# Designing a minibinder for pterin-4-alpha-carbinolamine dehydratase

The target is human pterin-4-alpha-carbinolamine dehydratase.

Target sequence: AGKAHRLSAEERDQLLPNLRAVGWNELEGRDAIFKQFHFKDFNRAFGFMTRVALQAEKLDHHPEWFNVYNKVHITLSTHECAGLSERDINLASFIEQVAVSMT

Starting binder sequence: RRRHLRERAEELKQLLREVAADPSLIGAMIMFPGARESRIIIFIYLGDGRFWYYDSESGEEREVTLDEALRLVDEALR

Folding the sequences together gives this model.
Amino acid sequence: AGKAHRLSAEERDQLLPNLRAVGWNELEGRDAIFKQFHFKDFNRAFGFMTRVALQAEKLDHHPEWFNVYNKVHITLSTHECAGLSERDINLASFIEQVAVSMT
Amino acid sequence: RRRHLRERAEELKQLLREVAADPSLIGAMIMFPGARESRIIIFIYLGDGRFWYYDSESGEEREVTLDEALRLVDEALR
């Protein structure tokens, strides 16, 4: 695939519902998706972030993160296309796999 | 594209203001890529309106005030 492209309306209809079903929401005012995660303790939150960070580095696609103790807030968007791309969907799916394993 | 970065910058600046106003958030980390994806910016709240700042591109790290942090967000996303 070439450079990331901003998702079309059809692609959004196909790709976003599954993420919405597990708690991802679109932001107001910016083409991005967002989810808040709560873990049992800091160690699980830190492990989650570490595993996600390794994948983000591999893909060269990084979240906007907020962490305090056992809480992690993640926002995904693709600067290159000024909005959501498949890179965001793919990383969100990976993040969900990690989150399930850490609960 | 330029509008998207401005919108992201405004959201990050509002988050920094909210964190700086809440002493219970000492230790909170805010991490985001700059306008260039390979440039990673990190802020950690130290309390008393001060943040530790790191820029992966330059290797610069230092303590900054809230006002400085807000300017650094704008610079990183310019």

Nothing here is measured by experiment; all structures and binding outcomes are computational predictions.

## The first helix and the central strand

Is L12K predicted to be a gain-of-affinity change?

Prediction: Yes, affinity improves. Leu12, on the binder's first helix, has no steady contact with the target, whereas lysine lies against target Glu64 and forms a salt bridge. Binder Arg8 stops packing against that glutamate, but the added charge pair probably outweighs the loss in this setting. This design becomes the baseline.

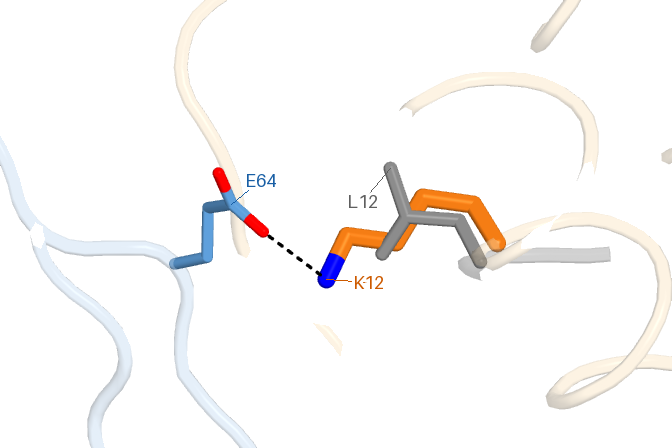
L12K beside target Glu64, with the old side chain in gray, the new one in orange and the target in blue. Here and below, any dashes link polar atoms that lie close in one sampled model; only those that persist from model to model count as bonds in the text.

Is the H4E/K12L design predicted to improve on the baseline?

Prediction: No, it is a step backward. Binder Glu4 gains a salt bridge to target Arg30 but lacks the histidine's hydrogen bond to target Ser77, while Leu12 gives up the bridge to target Glu64. Either loss could matter, and neither change is kept.

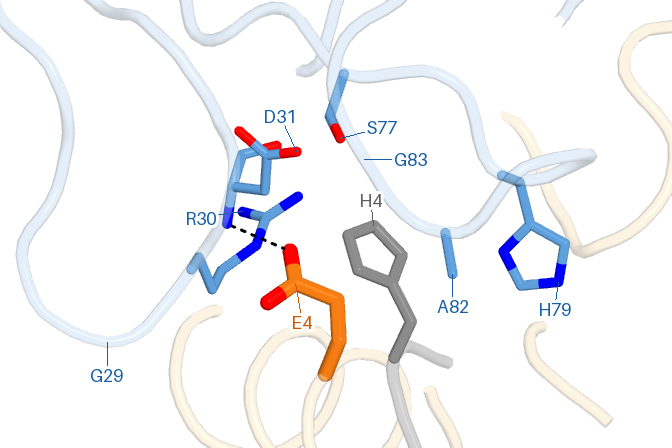
H4E among target Arg30, Asp31, Ser77, His79 and Ala82.

For A28W, which way, if any, is binding expected to move?

Prediction: Sharply downward. Ala28, on the binder's first strand, sits against target Phe66 and Val68. With tryptophan there, the binder cannot be placed reliably, which suggests too little room for a large ring. Alanine stays.

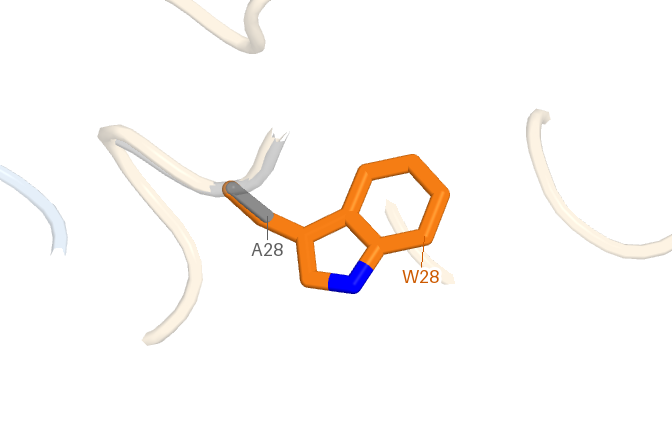
A28W, with the previous binder laid onto the new pose.

Does H4A/E37N make a better or a worse predicted binder?

Prediction: A worse one, so the baseline stands. Binder Ala4 loses the hydrogen bond to target Ser77 and only grazes target Ala82. In the binder's loop, Glu37 lies along target Asp60, His61 and His62, but the shorter Asn37 makes just a hydrogen bond to the Asp60 backbone. Both sites lose contact, and their effects cannot be separated.

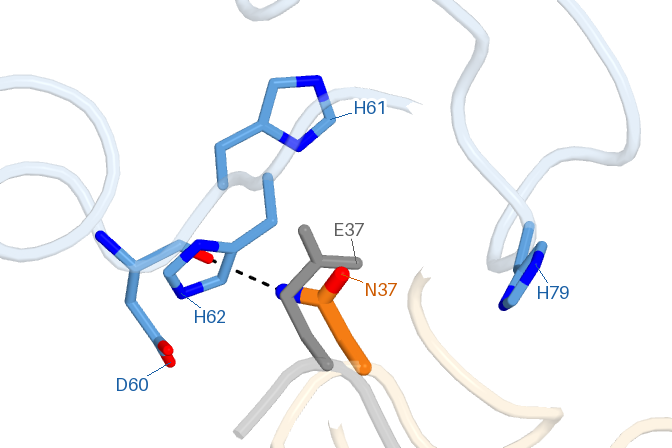
E37N beside target Asp60, His61, His62 and His79.

Is I30V/F32Y expected to raise affinity?

Prediction: No, it greatly reduces it. In the baseline, binder Ile30 rests on target Phe66 and binder Phe32 on target Glu64. Trimming one side chain and adding a hydroxyl to the other may disturb the strand's fit, but no dependable pose emerges to show how. Both changes are dropped.

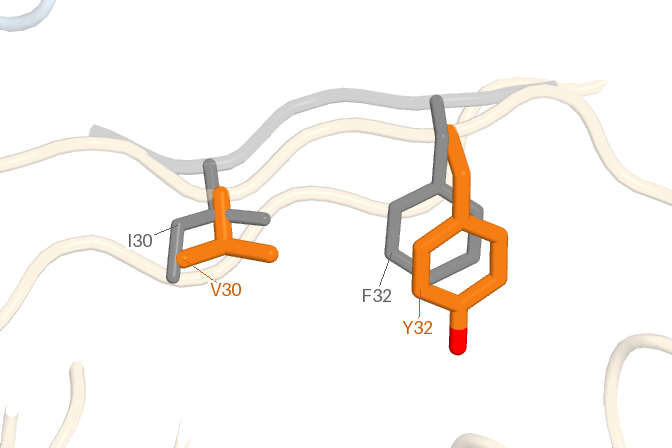
I30V/F32Y, with the previous binder laid onto the new pose.

Would M29L/I40H be a predicted improvement on the baseline?

Prediction: No, it falls behind and is set aside. Binder Leu29 keeps the backbone hydrogen bond to target Asn67, and binder His40 touches target His62 as isoleucine does. However, binder Pro33 and Glu37 stop packing against His62, and binder Ala35 loses its backbone bond to target His79. A looser fit around the loop may be responsible.

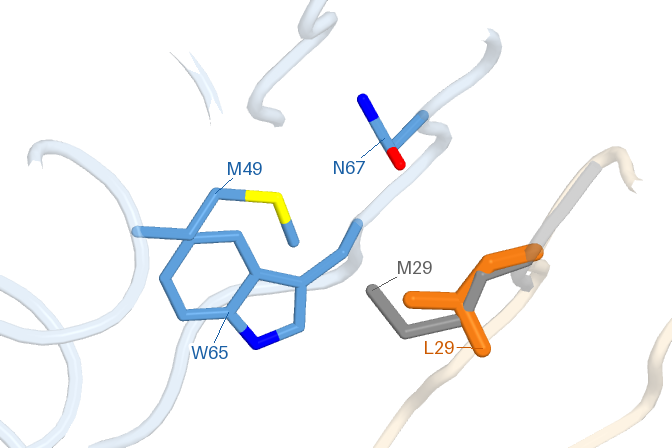
M29L with target Met49, Trp65 and Asn67.

In which direction, if any, does P33V shift modelled binding?

Prediction: Steeply downward. Binder Pro33 meets target His62, while the valine design has no trustworthy placement. Proline's ring restricts the backbone and may hold the shape needed where the strand approaches the loop. Proline is retained.

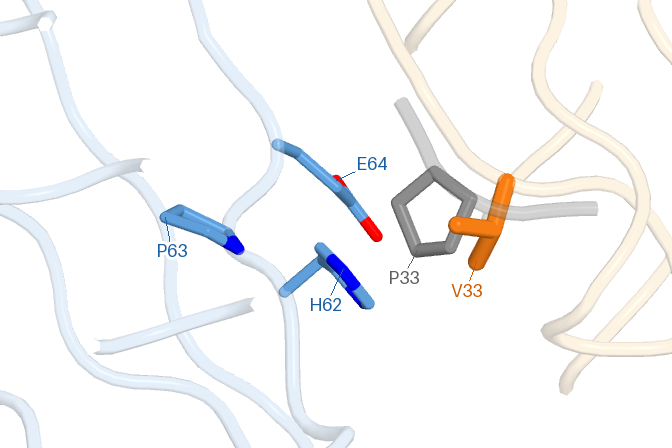
P33V near target His62, Pro63 and Glu64.

Is the binder expected to be better or worse with H4Q/M29E?

Prediction: Far worse, and the pair is discarded. In the baseline, binder His4 bonds to target Ser77, and the backbone of binder Met29 pairs with that of target Asn67. The new pose is too uncertain to tell whether losing the ring or adding a negative charge does the damage.

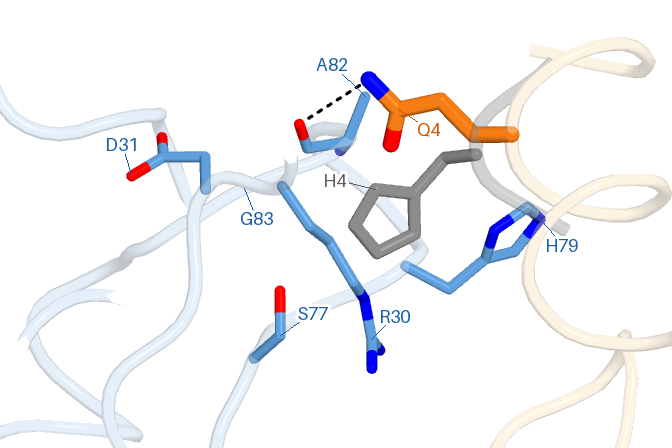
H4Q among target Arg30, Asp31, Ser77, His79 and Ala82.

## Around target His79, Arg30 and Asn67

Does H4Y/D74A bring a computed gain in affinity?

Prediction: No, affinity is about unchanged. Binder Tyr4 preserves the hydrogen bond to target Ser77, adds one to target Arg30 and leans on target His79, but binder Leu5 and Ala35 lose their His79 contacts. Gains and losses may cancel. Binder position 74, on the second helix, has no steady target contact in either form. Neither change is adopted.

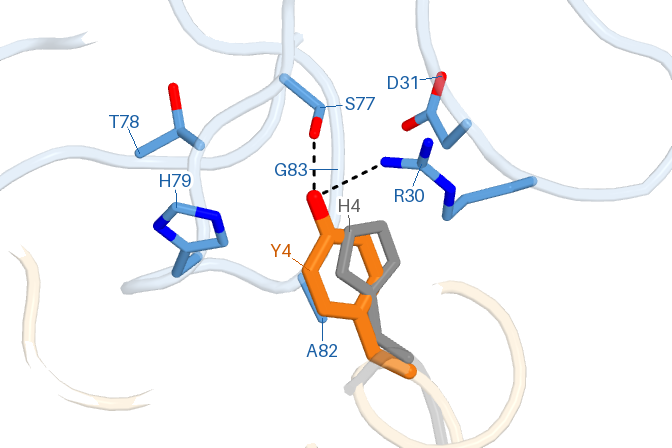
H4Y with target Arg30, Ser77, His79 and Ala82.

Is E11D/M29R predicted to do better than the baseline?

Prediction: Yes, slightly. Binder Asp11 keeps the salt bridge to target Arg30 and, being shorter than glutamate, no longer brings a negative charge close to target Glu64. Binder Arg29 retains the backbone pairing with target Asn67 and adds another hydrogen bond to it. Either could help, and both enter the baseline.

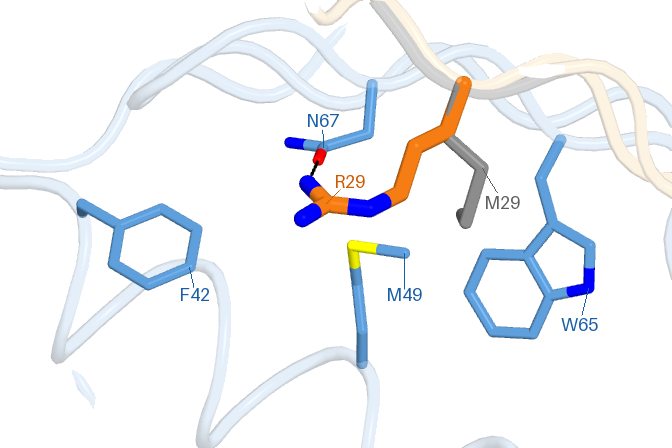
M29R with target Phe42, Met49, Trp65 and Asn67.

For R1H, what is the direction of any predicted shift in binding?

Prediction: There is no clear shift. Binder Arg1 touches target Glu80; histidine does too, and also hydrogen-bonds to target His79. Meanwhile binder His4 loses its bond to target Ser77, perhaps offsetting the gain. Arg1 remains.

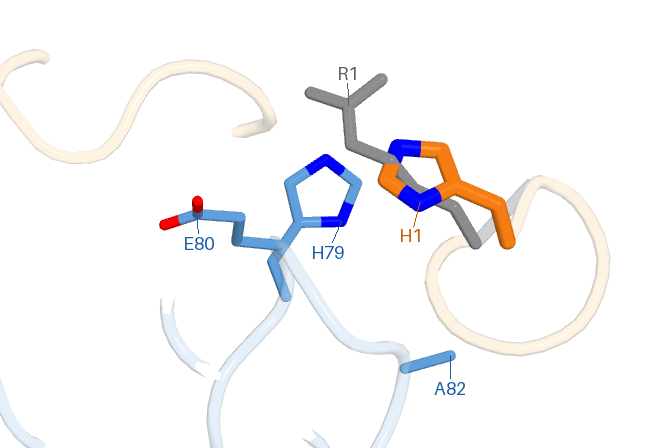
R1H beside target His79, Glu80 and Ala82.

Does E7I/R29Q give a better or a worse modelled binder?

Prediction: A much worse one. Binder Glu7 lies against target Arg30, and binder Arg29 hydrogen-bonds to target Asn67. With both charges removed, no convincing pose is found, so the contacts cannot say which change matters. The baseline holds.

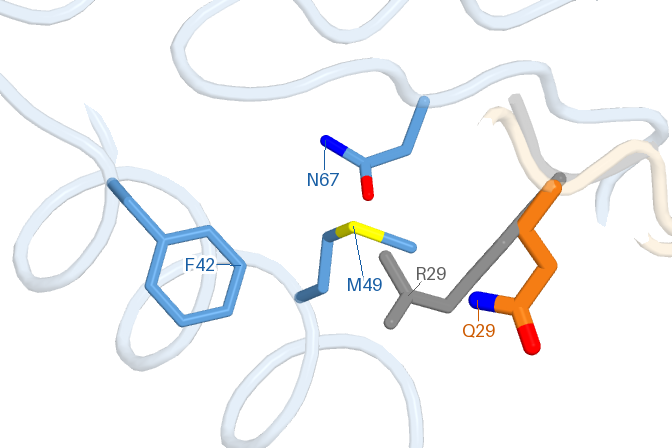
R29Q with target Phe42, Met49 and Asn67.

## The loop between the binder's strands

Is S38N a predicted gain-of-affinity change?

Prediction: No, affinity drops a long way. Binder Ser38 only brushes target Asp60, and asparagine brushes both it and target His62. Farther off, binder His4 and Arg8 trade contacts with target Ser77 and Glu64 for ones with target His79. These modest shifts do not explain so large a loss. Serine stays.

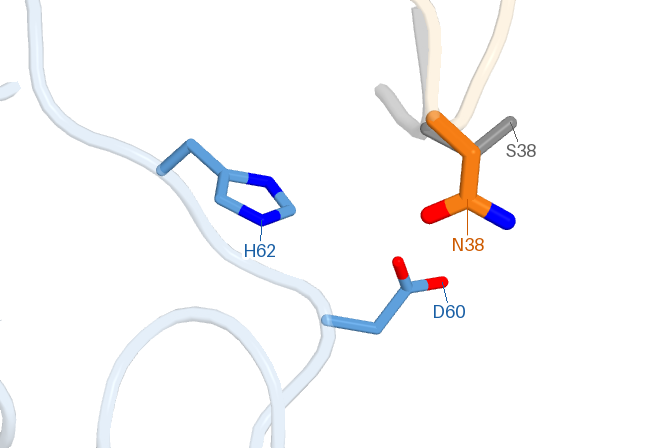
S38N near target Asp60 and His62.

Is the A35S design expected to improve on the baseline?

Prediction: No, the two are roughly equal. Binder residue 35 bonds to target His79 through its backbone in both, which is probably why the extra hydroxyl makes little difference. Alanine is kept.

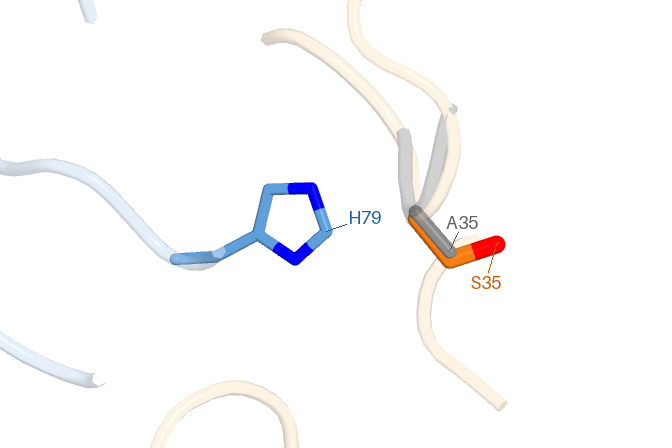
A35S beside target His79.

## The helix face along target Arg30, Glu64 and His79

Which way, if at all, does D11E move computed binding?

Prediction: Downward. Binder Glu11 still pairs with target Arg30, but its longer side chain again approaches the like charge of target Glu64. Binder Arg8 no longer packs against Glu64, and binder His4 loses its bond to target Ser77. Aspartate seems to suit the surrounding side chains better here, and it stays.

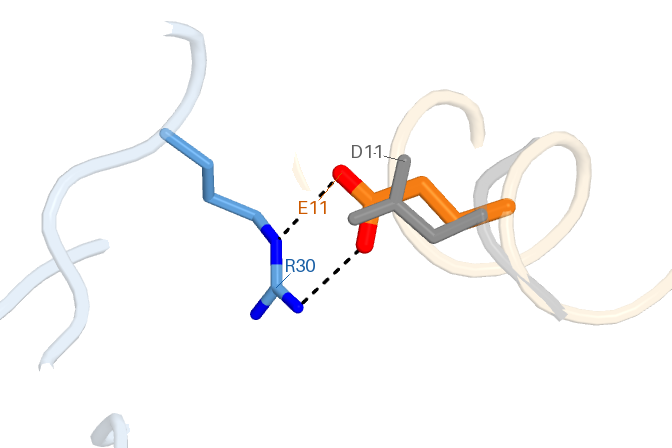
D11E beside target Arg30.

Should R1Q/D11W be expected to make the binder better or worse?

Prediction: Far worse. Binder Trp11 lies against target Leu27 and Arg30 but cannot form aspartate's salt bridge, while binder Gln1 only skims target Glu80 and its neighbors. The missing charge pair is a plausible cause, though it is not isolated. Neither change is carried forward.

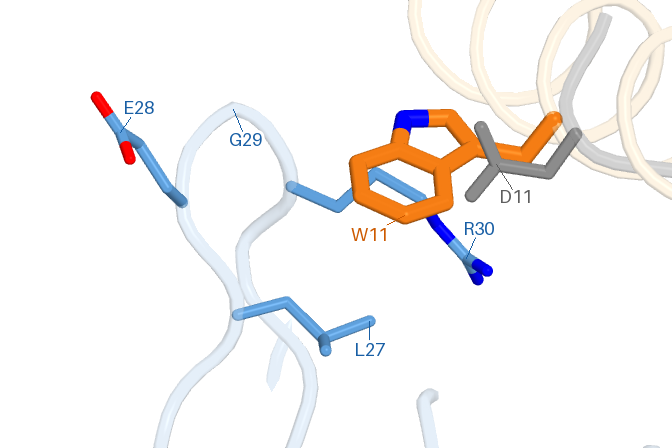
D11W with target Leu27, Glu28, Gly29 and Arg30.

Does D11E/K12Q increase predicted affinity?

Prediction: No, affinity stays about the same, and the baseline is retained. Binder Glu11 keeps the bridge to target Arg30 but sits near target Glu64, and binder Gln12 loses lysine's bridge to Glu64. Since D11E alone is worse, the contacts do not explain this tie. The value of each position may depend on its neighbor.

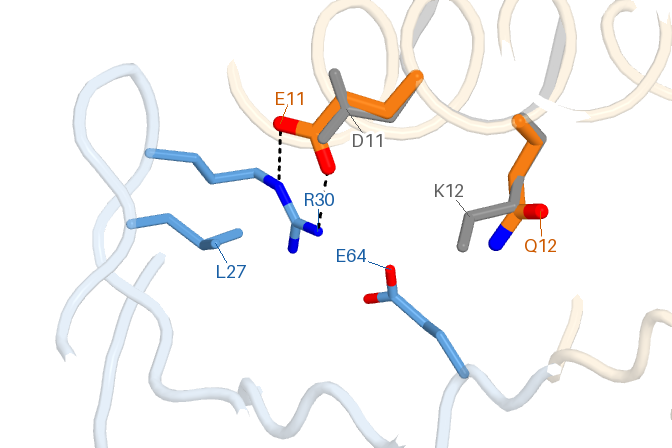
D11E/K12Q with target Leu27, Arg30 and Glu64.

Is H4Y/L5S predicted to be an improvement on the baseline?

Prediction: Yes, a slight one, and both changes are kept. Binder Tyr4 maintains histidine's contacts with target Ser77, His79 and Ala82, while binder Ser5 replaces leucine's packing on His79 with a hydrogen bond. Binder Arg8 also bonds to His79. Polar partners may suit that histidine, though neither change can be credited alone.

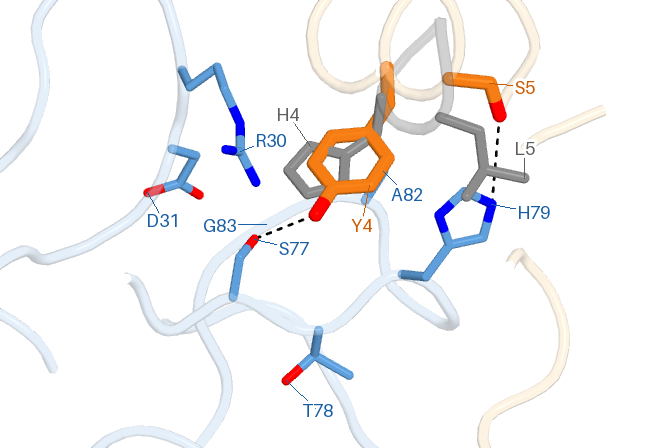
H4Y/L5S among target Arg30, Ser77, His79 and Ala82.

## The whole interface

The best design overall carries H4Y/L5S/E11D/L12K/M29R. It is predicted to bind far better than the starting design, with moderate confidence in the modelled interface.

Final binder sequence: RRRYSRERAEDKKQLLREVAADPSLIGARIMFPGARESRIIIFIYLGDGRFWYYDSESGEEREVTLDEALRLVDEALR

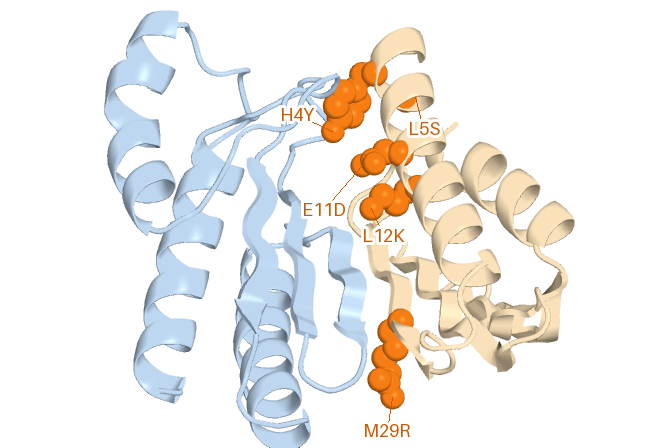
The final complex, with the target in pale blue, the binder in pale orange and side chains that differ from the start as orange spheres.

What does this target want from a binder?

The predictions favor a strand whose backbone pairs with target Asn67 and Trp65 through binder positions 29 and 31, with Arg29 offering a further hydrogen bond. Nonpolar binder residues Leu15, Leu25 and the small Ala28 cover target Phe66 and Val68. Binder Phe32 rests on target Glu64, while binder Pro33, Glu37 and Ile40 fit around the target loop from Asp60 to His62.

Along the binder's helix, they favor complementary charges: a short acid at position 11 for target Arg30, and Arg8 and Lys12 for target Glu64, although Gln12 is tolerated alongside Glu11. A hydrogen-bonding ring at binder position 4 suits target Ser77 and His79, and Ser5 works well together with Tyr4.

They argue against bulk at binder position 28, valine in place of Pro33 and asparagine in place of Ser38. The pairs I30V/F32Y, H4Q/M29E, E7I/R29Q and R1Q/D11W also bring large predicted losses and are best avoided, though none of those losses can be pinned on a single change.